# Shaping a minibinder for Endonuclease III

Our target is Endonuclease III from Fervidicoccus fontis: MRELKYEQKEGNSELRSPLNTCGEKGYYVLFLKCTRDVNVKIKDRGEFYFKRGYYAYIGSSFIRGGIQARLRHHLKKKKKKFWHIDFLTSNESFTIAGYICLSSQKRGLEAELAEAAEEYCEPYIKGFGATDTKDAGHLFFIGEDVFEFLYHFMKGLFA

We start from this 82-residue minibinder: MSEFADLLAEYIDTYDVRLVPVSKDEASLEIDLGGDRSFFIVIDGNDGELTREFLREYKEAAENSESEGVTIEEVEEFLEED

This is the structural model for those sequences.
Amino acid sequence: MRELKYEQKEGNSELRSPLNTCGEKGYYVLFLKCTRDVNVKIKDRGEFYFKRGYYAYIGSSFIRGGIQARLRHHLKKKKKKFWHIDFLTSNESFTIAGYICLSSQKRGLEAELAEAAEEYCEPYIKGFGATDTKDAGHLFFIGEDVFEFLYHFMKGLFA
Amino acid sequence: MSEFADLLAEYIDTYDVRLVPVSKDEASLEIDLGGDRSFFIVIDGNDGELTREFLREYKEAAENSESEGVTIEEVEEFLEED
Repeated sequence: MRELKYEQKEGNSELRSPLNTCGEKGYYVLFLKCTRDVNVKIKDRGEFYFKRGYYAYIGSSFIRGGIQARLRHHLKKKKKKFWHIDFLTSNESFTIAGYICLSSQKRGLEAELAEAAEEYCEPYIKGFGATDTKDAGHLFFIGEDVFEFLYHFMKGLFA
Repeated sequence: MSEFADLLAEYIDTYDVRLVPVSKDEASLEIDLGGDRSFFIVIDGNDGELTREFLREYKEAAENSESEGVTIEEVEEFLEED
């Protein structure tokens, strides 16, 4: 029997959705690609300039549905805009490029995740997505090399 | 060799790392670090160039890993087809 390239078929194999693996509580990093230089109006913050390139947004979910439900909301293009990030993910100049799920029962790790991201880049808009904390912000401009960011981010977390 | 691929090779040698699933629109990597630390990296679908770059990084890491049983052939077949 010939093995298929990278797909799994029904029969003797279970299909796995990567998002379904993220069903636990914890943290996530959302990767966005900004496809052109653009100004975006963000509800109660004003209008902000975004360079073309990749961005990382750090978030968490410890409520019902966990990380999976939160990411599913972010992956929708058409949606009610509740979070600051929703003004980006619903904007035509932004596409989703990927994400990380970090399962954890331990609360309060956003600052550590932000510090790990800061090993590579600074928060793009101070306080973005950090309405109830004093964190510098959860949105970072990566530029063009997502894997350089991943290197520094992962190394910073496990150092 | 990229720094990410070097780090990933270290992880493949140290932890339970699995490339799952690979499709036209996405590739993912599950890393079980043990204890209360685990995470799952997904390069999701709408950017096929990023997915291919991720798979190249994984292939490079797997080629330089000491771990046996890591299959590169499925990755190579994906990278050769469009």

Let's look at the site. The binder's third strand pairs, backbone to backbone, with the target strand running from Ala97 to Ser103. Its first two helices lean against a target helix bearing Phe147, Tyr151, Met154 and Phe158, while target Pro18, Thr21 and Lys33 lie around the edges.

Each trial edits the parent, the best binder so far. Every structure and change in binding here is a prediction, with nothing measured.

## 1. Positions 4, 7 and 47

We begin with isoleucine in place of Phe4, threonine in place of Leu7 and tryptophan in place of Asp47. This is predicted to weaken binding greatly, so the parent stays.

In the parent's first helix, Phe4 rests against target Phe147, Leu150 and Tyr151, and Leu7 against Tyr151. Its loop residue Asp47 forms a salt bridge with target Lys33. The variant cannot be placed reliably on the target. Lost hydrophobic bulk and charge pairing are both plausible causes.

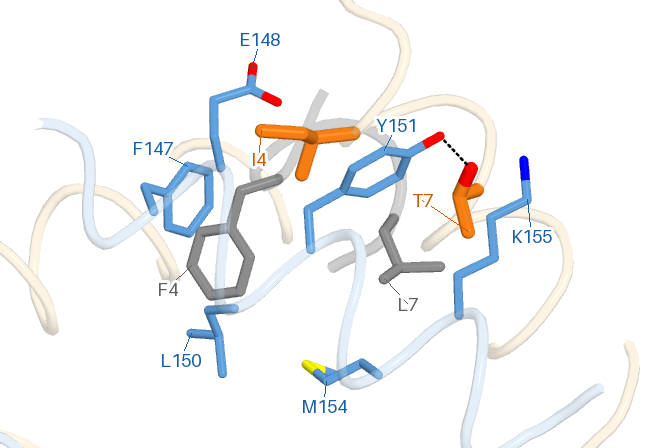
Isoleucine in place of Phe4 and threonine in place of Leu7, with old side chains gray, new ones orange and target residues, including Phe147 and Tyr151, blue. In every panel, a dashed line is a polar contact in that particular model; only those that persist from model to model count as bonds in the text.

## 2. Position 23

Methionine in place of Ser23, on the first strand, leaves predicted binding about the same. Serine has no lasting partner, whereas methionine reaches target Arg16, and binder Leu7 picks up target Lys155. Added contact does not always pay, and we keep serine.

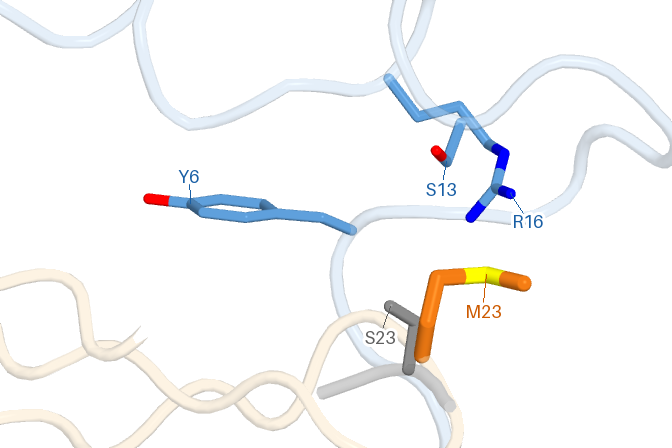
Methionine in place of Ser23, with target Tyr6, Ser13 and Arg16.

## 3. Positions 18 and 54

Now take tyrosine in place of Arg18 and arginine in place of Phe54. The result is a far poorer predicted binder, which we drop.

Arg18, on the binder's first strand, has no stable contact, but Phe54, on its second helix, lies against target Phe147. No dependable arrangement emerges for the variant. A charge forced against that hydrophobic ring is the likelier cause, though the edits are not separated.

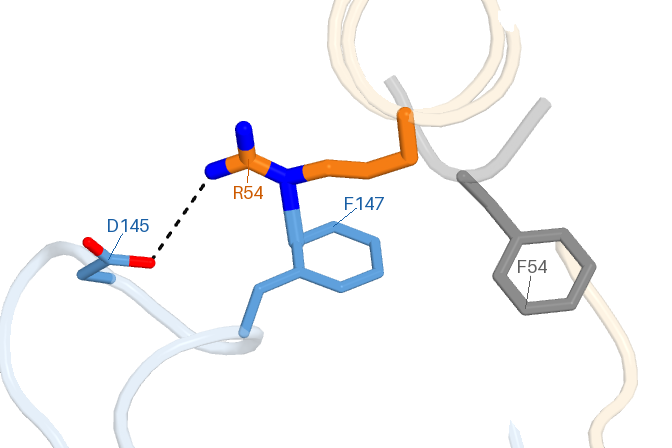
Arginine in place of Phe54, with target Asp145 and Phe147.

## 4. Positions 7, 22 and 41

Here we have valine in place of Leu7, aspartate in place of Val22 and valine in place of Ile41. Predicted binding hardly moves, and the parent stands.

The binder shifts, with Val7 meeting target Met154 and Lys155 as well as Tyr151. On its third strand, the shorter Val41 keeps target Ile100 but loses Met154. Position 22, on its first strand, stays unengaged, and its Glu26 leaves target Pro18. Gains and losses may cancel.

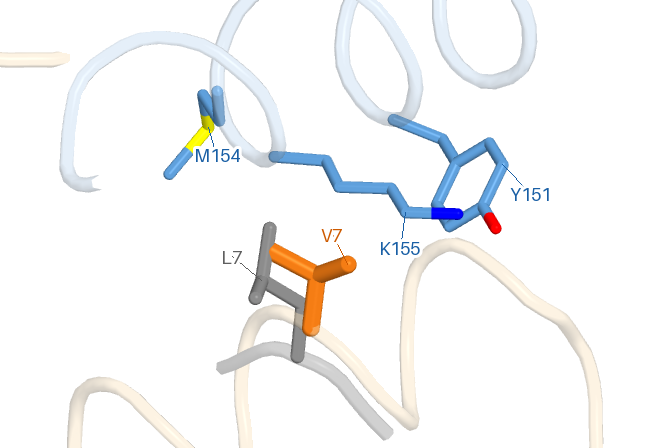
Valine in place of Leu7, with target Tyr151, Met154 and Lys155.

## 5. Position 11

Phenylalanine in place of Tyr11, in the first helix, makes little predicted difference and is not kept. Either ring sits against target Met154 and Phe158, suggesting that the hydroxyl contributes little.

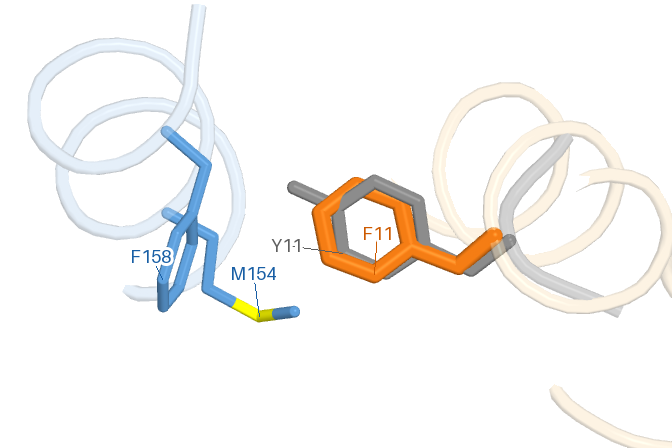
Phenylalanine in place of Tyr11, with target Met154 and Phe158.

## 6. Position 44

Phenylalanine in place of Asp44, in the loop after the third strand, is predicted to strengthen binding. This becomes the parent.

Aspartate makes a backbone hydrogen bond to target Ala97, while phenylalanine only grazes Ala97 and Gly98. As the binder resettles, its Leu7 gains target Lys155, and its Phe39 and Phe40 lose target Leu102 and Thr21, respectively. These contacts don't explain the gain, although removing a charge beside a nonpolar stretch might help.

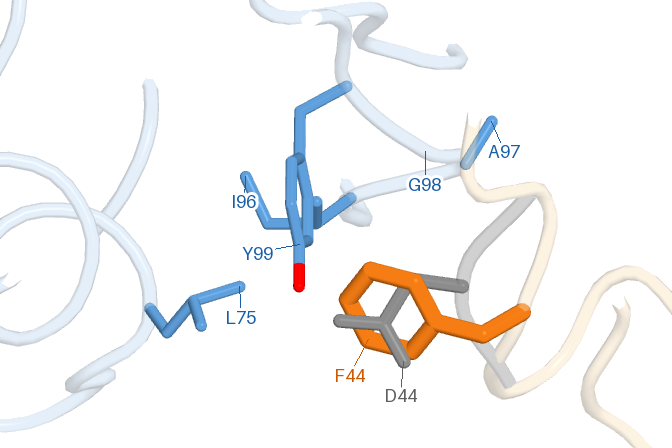
Phenylalanine in place of Asp44, with target Ile96, Ala97, Gly98 and Tyr99.

## 7. Positions 37, 40 and 46

Next come glutamate in place of Arg37, glutamate in place of Phe40 and aspartate in place of Asn46. Together they give a better predicted binder, and all three carry forward.

The old residues make at most glancing contact. In the repositioned binder, third-strand Glu37 hydrogen-bonds to target Ser104 and forms a salt bridge with target Lys106. Along that strand, Glu40 bonds to target Thr21 and, through its backbone, Cys101. In the loop, Asp46 takes over from binder Asp47 in pairing with target Lys33. Acids suit these lysines and hydroxyl groups, but the credit belongs to the set.

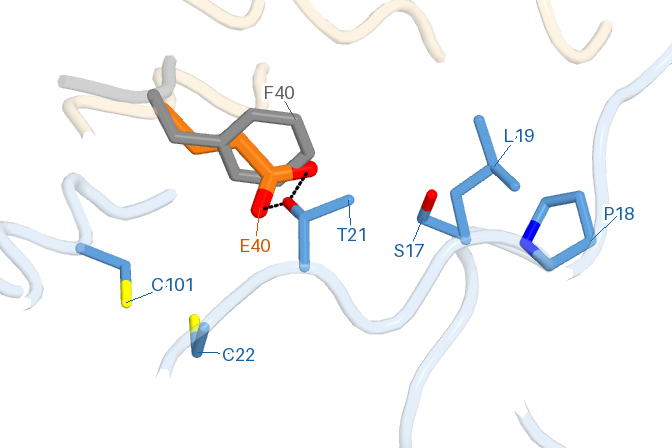
Glutamate in place of Phe40, with target Pro18, Thr21 and Cys101.

## 8. Positions 11 and 22

With leucine in place of Tyr11 and asparagine in place of Val22, binding is predicted to strengthen, so both join the parent.

Leu11 keeps target Phe158 but gives up tyrosine's packing and hydrogen bond with target Met154. Binder Tyr15 now settles against Phe158 too. Position 22 only brushes the region of target Pro18, before and after. Perhaps the smaller leucine makes room for Tyr15, though we can't exclude a role for asparagine.

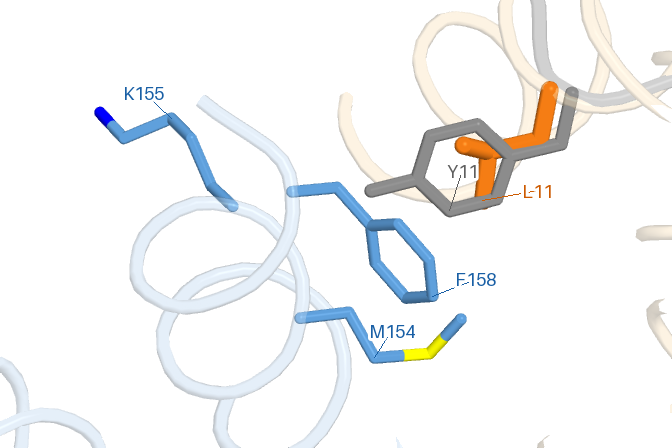
Leucine in place of Tyr11, with target Met154, Lys155 and Phe158.

## 9. Position 43

Threonine in place of Ile43, on the third strand, is predicted to weaken binding, so isoleucine stays.

Both merely skim target Ala97 and Gly98. Elsewhere, despite some new contacts, binder Phe39 loses target Phe153, binder Ile41 loses target Ile100, and binder Gly45 loses its backbone bond to target Ala97. Isoleucine may seat the strand in a way that the smaller, polar threonine cannot.

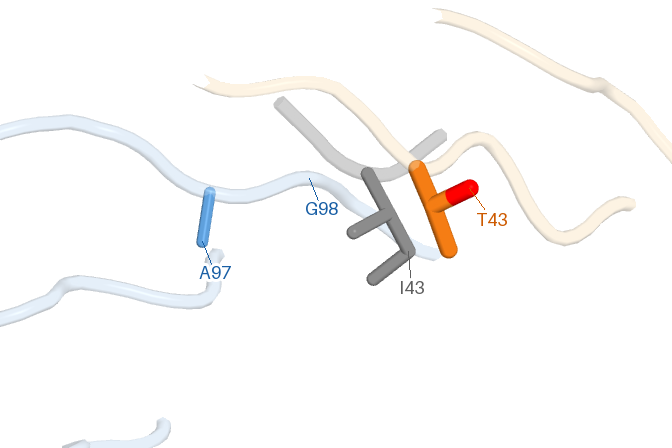
Threonine in place of Ile43, with target Ala97 and Gly98.

## 10. Positions 15 and 40

Consider leucine in place of Tyr15 and leucine in place of Glu40. Predicted binding is essentially unchanged, and neither is retained.

Leu15, in a loop, no longer reaches target Phe158. Leu40 trades the hydrogen bond to target Thr21 for packing against target Pro18 and Cys101, keeping the backbone bond. Either both positions are flexible in what they accept, or the effects offset each other.

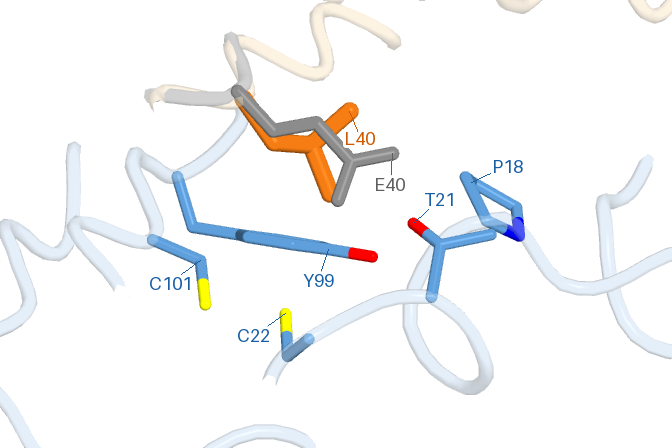
Leucine in place of Glu40, with target Pro18, Thr21 and Cys101.

## 11. Positions 43 and 44

Leucine in place of Ile43 and valine in place of Phe44 yield a poorer predicted binder. We stay with the parent.

By now, binder Phe44 spreads across target Ile96 through Tyr99, whereas valine holds only Ala97. Leu43 newly reaches target Phe31 and Phe147, yet binder Phe39 and Gly45 lose the same contacts as with threonine at 43. The cost could come from the missing ring, a disturbed strand, or both.

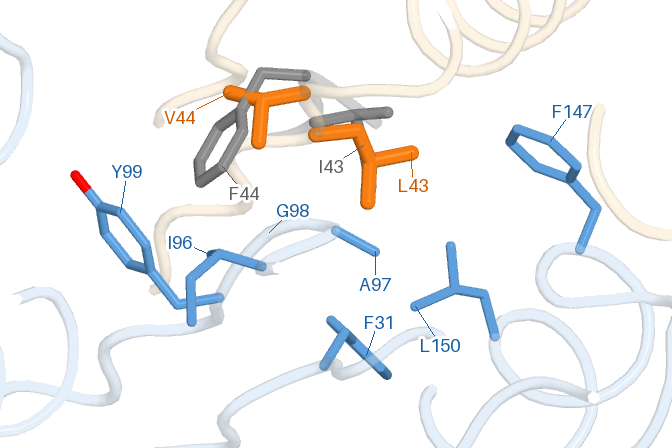
Valine in place of Phe44 and leucine in place of Ile43, with target Phe31, Ala97, Tyr99 and Phe147.

## 12. Positions 7, 38 and 46

This trial puts glutamate in place of Leu7, glutamate in place of Ser38 and leucine in place of Asp46. Predicted binding weakens sharply, and all are discarded.

Glu7 keeps target Tyr151 but loses Met154 and Lys155. On the third strand, Glu38 lacks serine's backbone bond to target Ser103. Leu46 exchanges the salt bridge with target Lys33 for contact with target Ala97 and Tyr99. The binder moves, and its Phe39 loses much of its packing. Charge on a hydrophobic face probably hurts, but several anchors fail together.

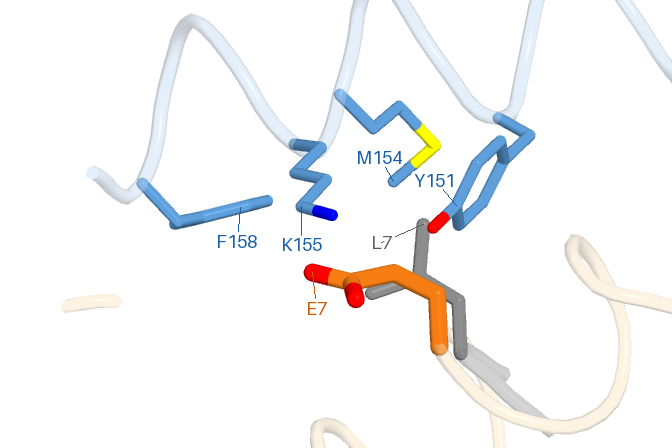
Glutamate in place of Leu7, with target Tyr151, Met154 and Lys155.

## 13. Position 22

Tyrosine in place of Asn22 gives a comparable predicted binder, so asparagine remains. Where asparagine hardly reaches the target, tyrosine lies against target Leu15, Arg16 and Pro18 and hydrogen-bonds to the Arg16 backbone. Meanwhile, binder Ile41 loses target Ile100. As in trial 2, reaching this patch brings no net predicted benefit.

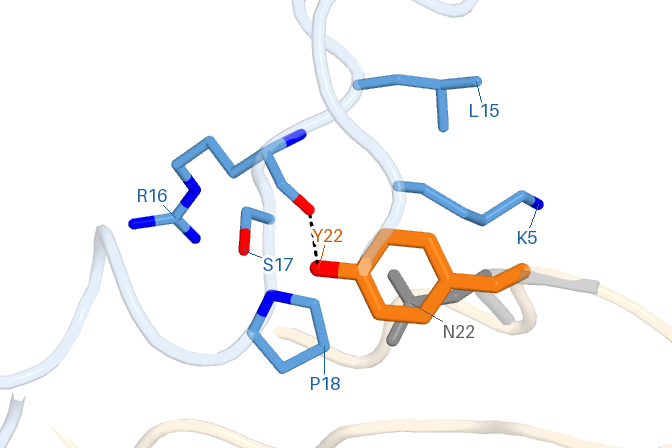
Tyrosine in place of Asn22, with target Leu15, Arg16 and Pro18.

## 14. Positions 23 and 46

Now we try aspartate in place of Ser23 and leucine in place of Asp46. The pair is predicted to weaken binding and is set aside.

Position 23 goes from no stable contact to grazing target Leu15. Leu46 only brushes target Thr95, forfeiting the bridge to target Lys33, while binder Gly45 and Leu50 lose target Ala97 and Tyr54, respectively. Both variants carrying Leu46 fare worse, which points to the salt bridge, although neither tests it alone.

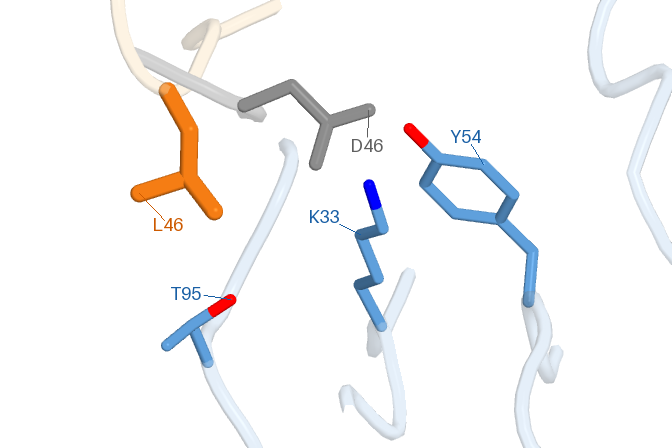
Leucine in place of Asp46, with target Lys33, Tyr54 and Thr95.

## 15. Position 74

With aspartate in place of Glu74, in the third helix, predicted binding stays roughly level, and we keep glutamate. Glutamate skims target Met1 and Arg2, while aspartate touches and hydrogen-bonds to target Tyr6. A bond to this loop may be worth little more than the bonds to water it replaces.

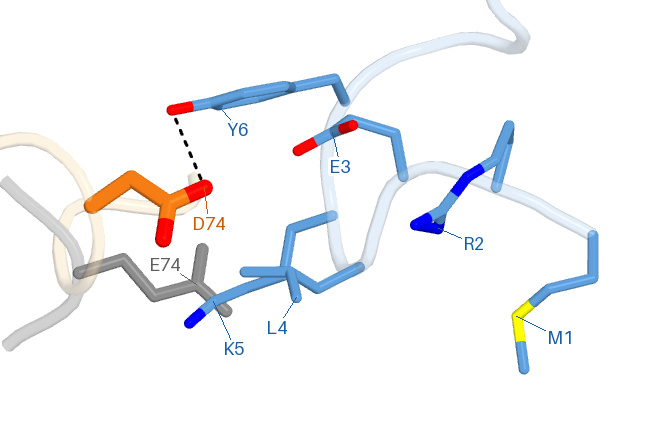
Aspartate in place of Glu74, with target Met1, Arg2 and Tyr6.

## 16. Position 54

Leucine in place of Phe54 has little effect on predicted binding, so the parent is unchanged. Both side chains rest against target Phe147. Recall the arginine of trial 3: this position seems to need hydrophobic character, but not necessarily a ring.

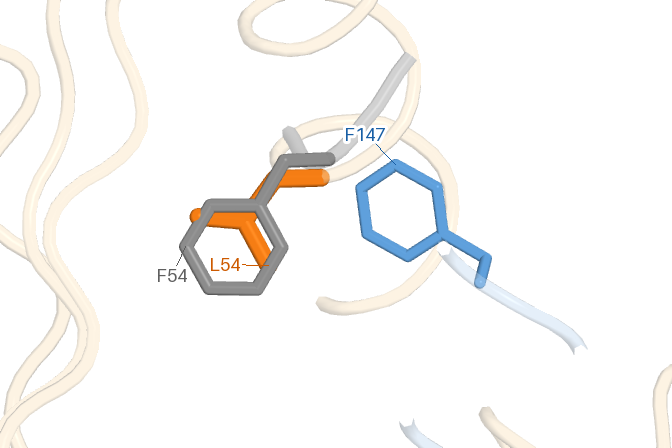
Leucine in place of Phe54, with target Phe147.

## What this target wants

The best design overall is the parent from trial 8: MSEFADLLAELIDTYDVRLVPNSKDEASLEIDLGGDESFEIVIFGDDGELTREFLREYKEAAENSESEGVTIEEVEEFLEED

It carries Leu11, Asn22, Glu37, Glu40, Phe44 and Asp46, and is a far better predicted binder than our starting point, with a confidently modelled interface.

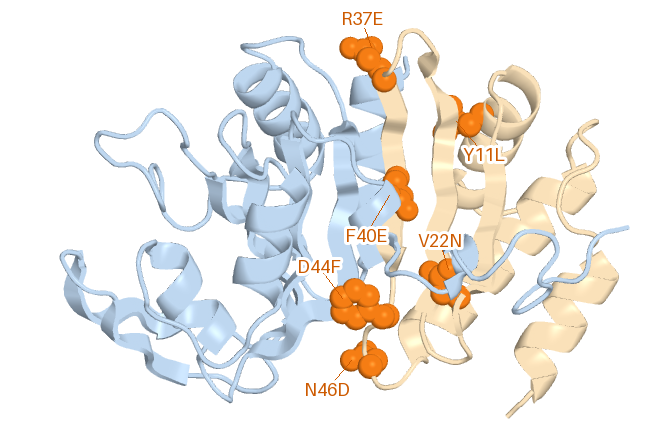
The whole final complex, with the target pale blue, the binder pale orange and side chains that differ from the start as orange spheres.

The predictions favor a binder whose backbone, from residue 38 to 45, pairs with the target strand. Along that stretch, Phe39, Ile41 and Val42 supply hydrophobic packing, isoleucine seems to give support at 43, and phenylalanine is the favored choice at 44.

Against the target helix, they favor hydrophobic side chains at binder positions 4, 7, 11, 50 and 54, with some freedom of size at 7, 11 and 54. At the edges, they favor acids: binder Asp46 facing target Lys33 and, as part of the same set, Glu37 and Glu40 facing target Ser104 and Thr21, though leucine also appears acceptable at 40.

They argue against threonine at binder position 43 and, on the evidence of combined edits, against polar or charged residues at 7 and 54, shrinking Phe4 or Phe44, and removing the acid at 46. Extra contacts from binder positions 22, 23 and 74 to the target's amino-terminal region offer little predicted return.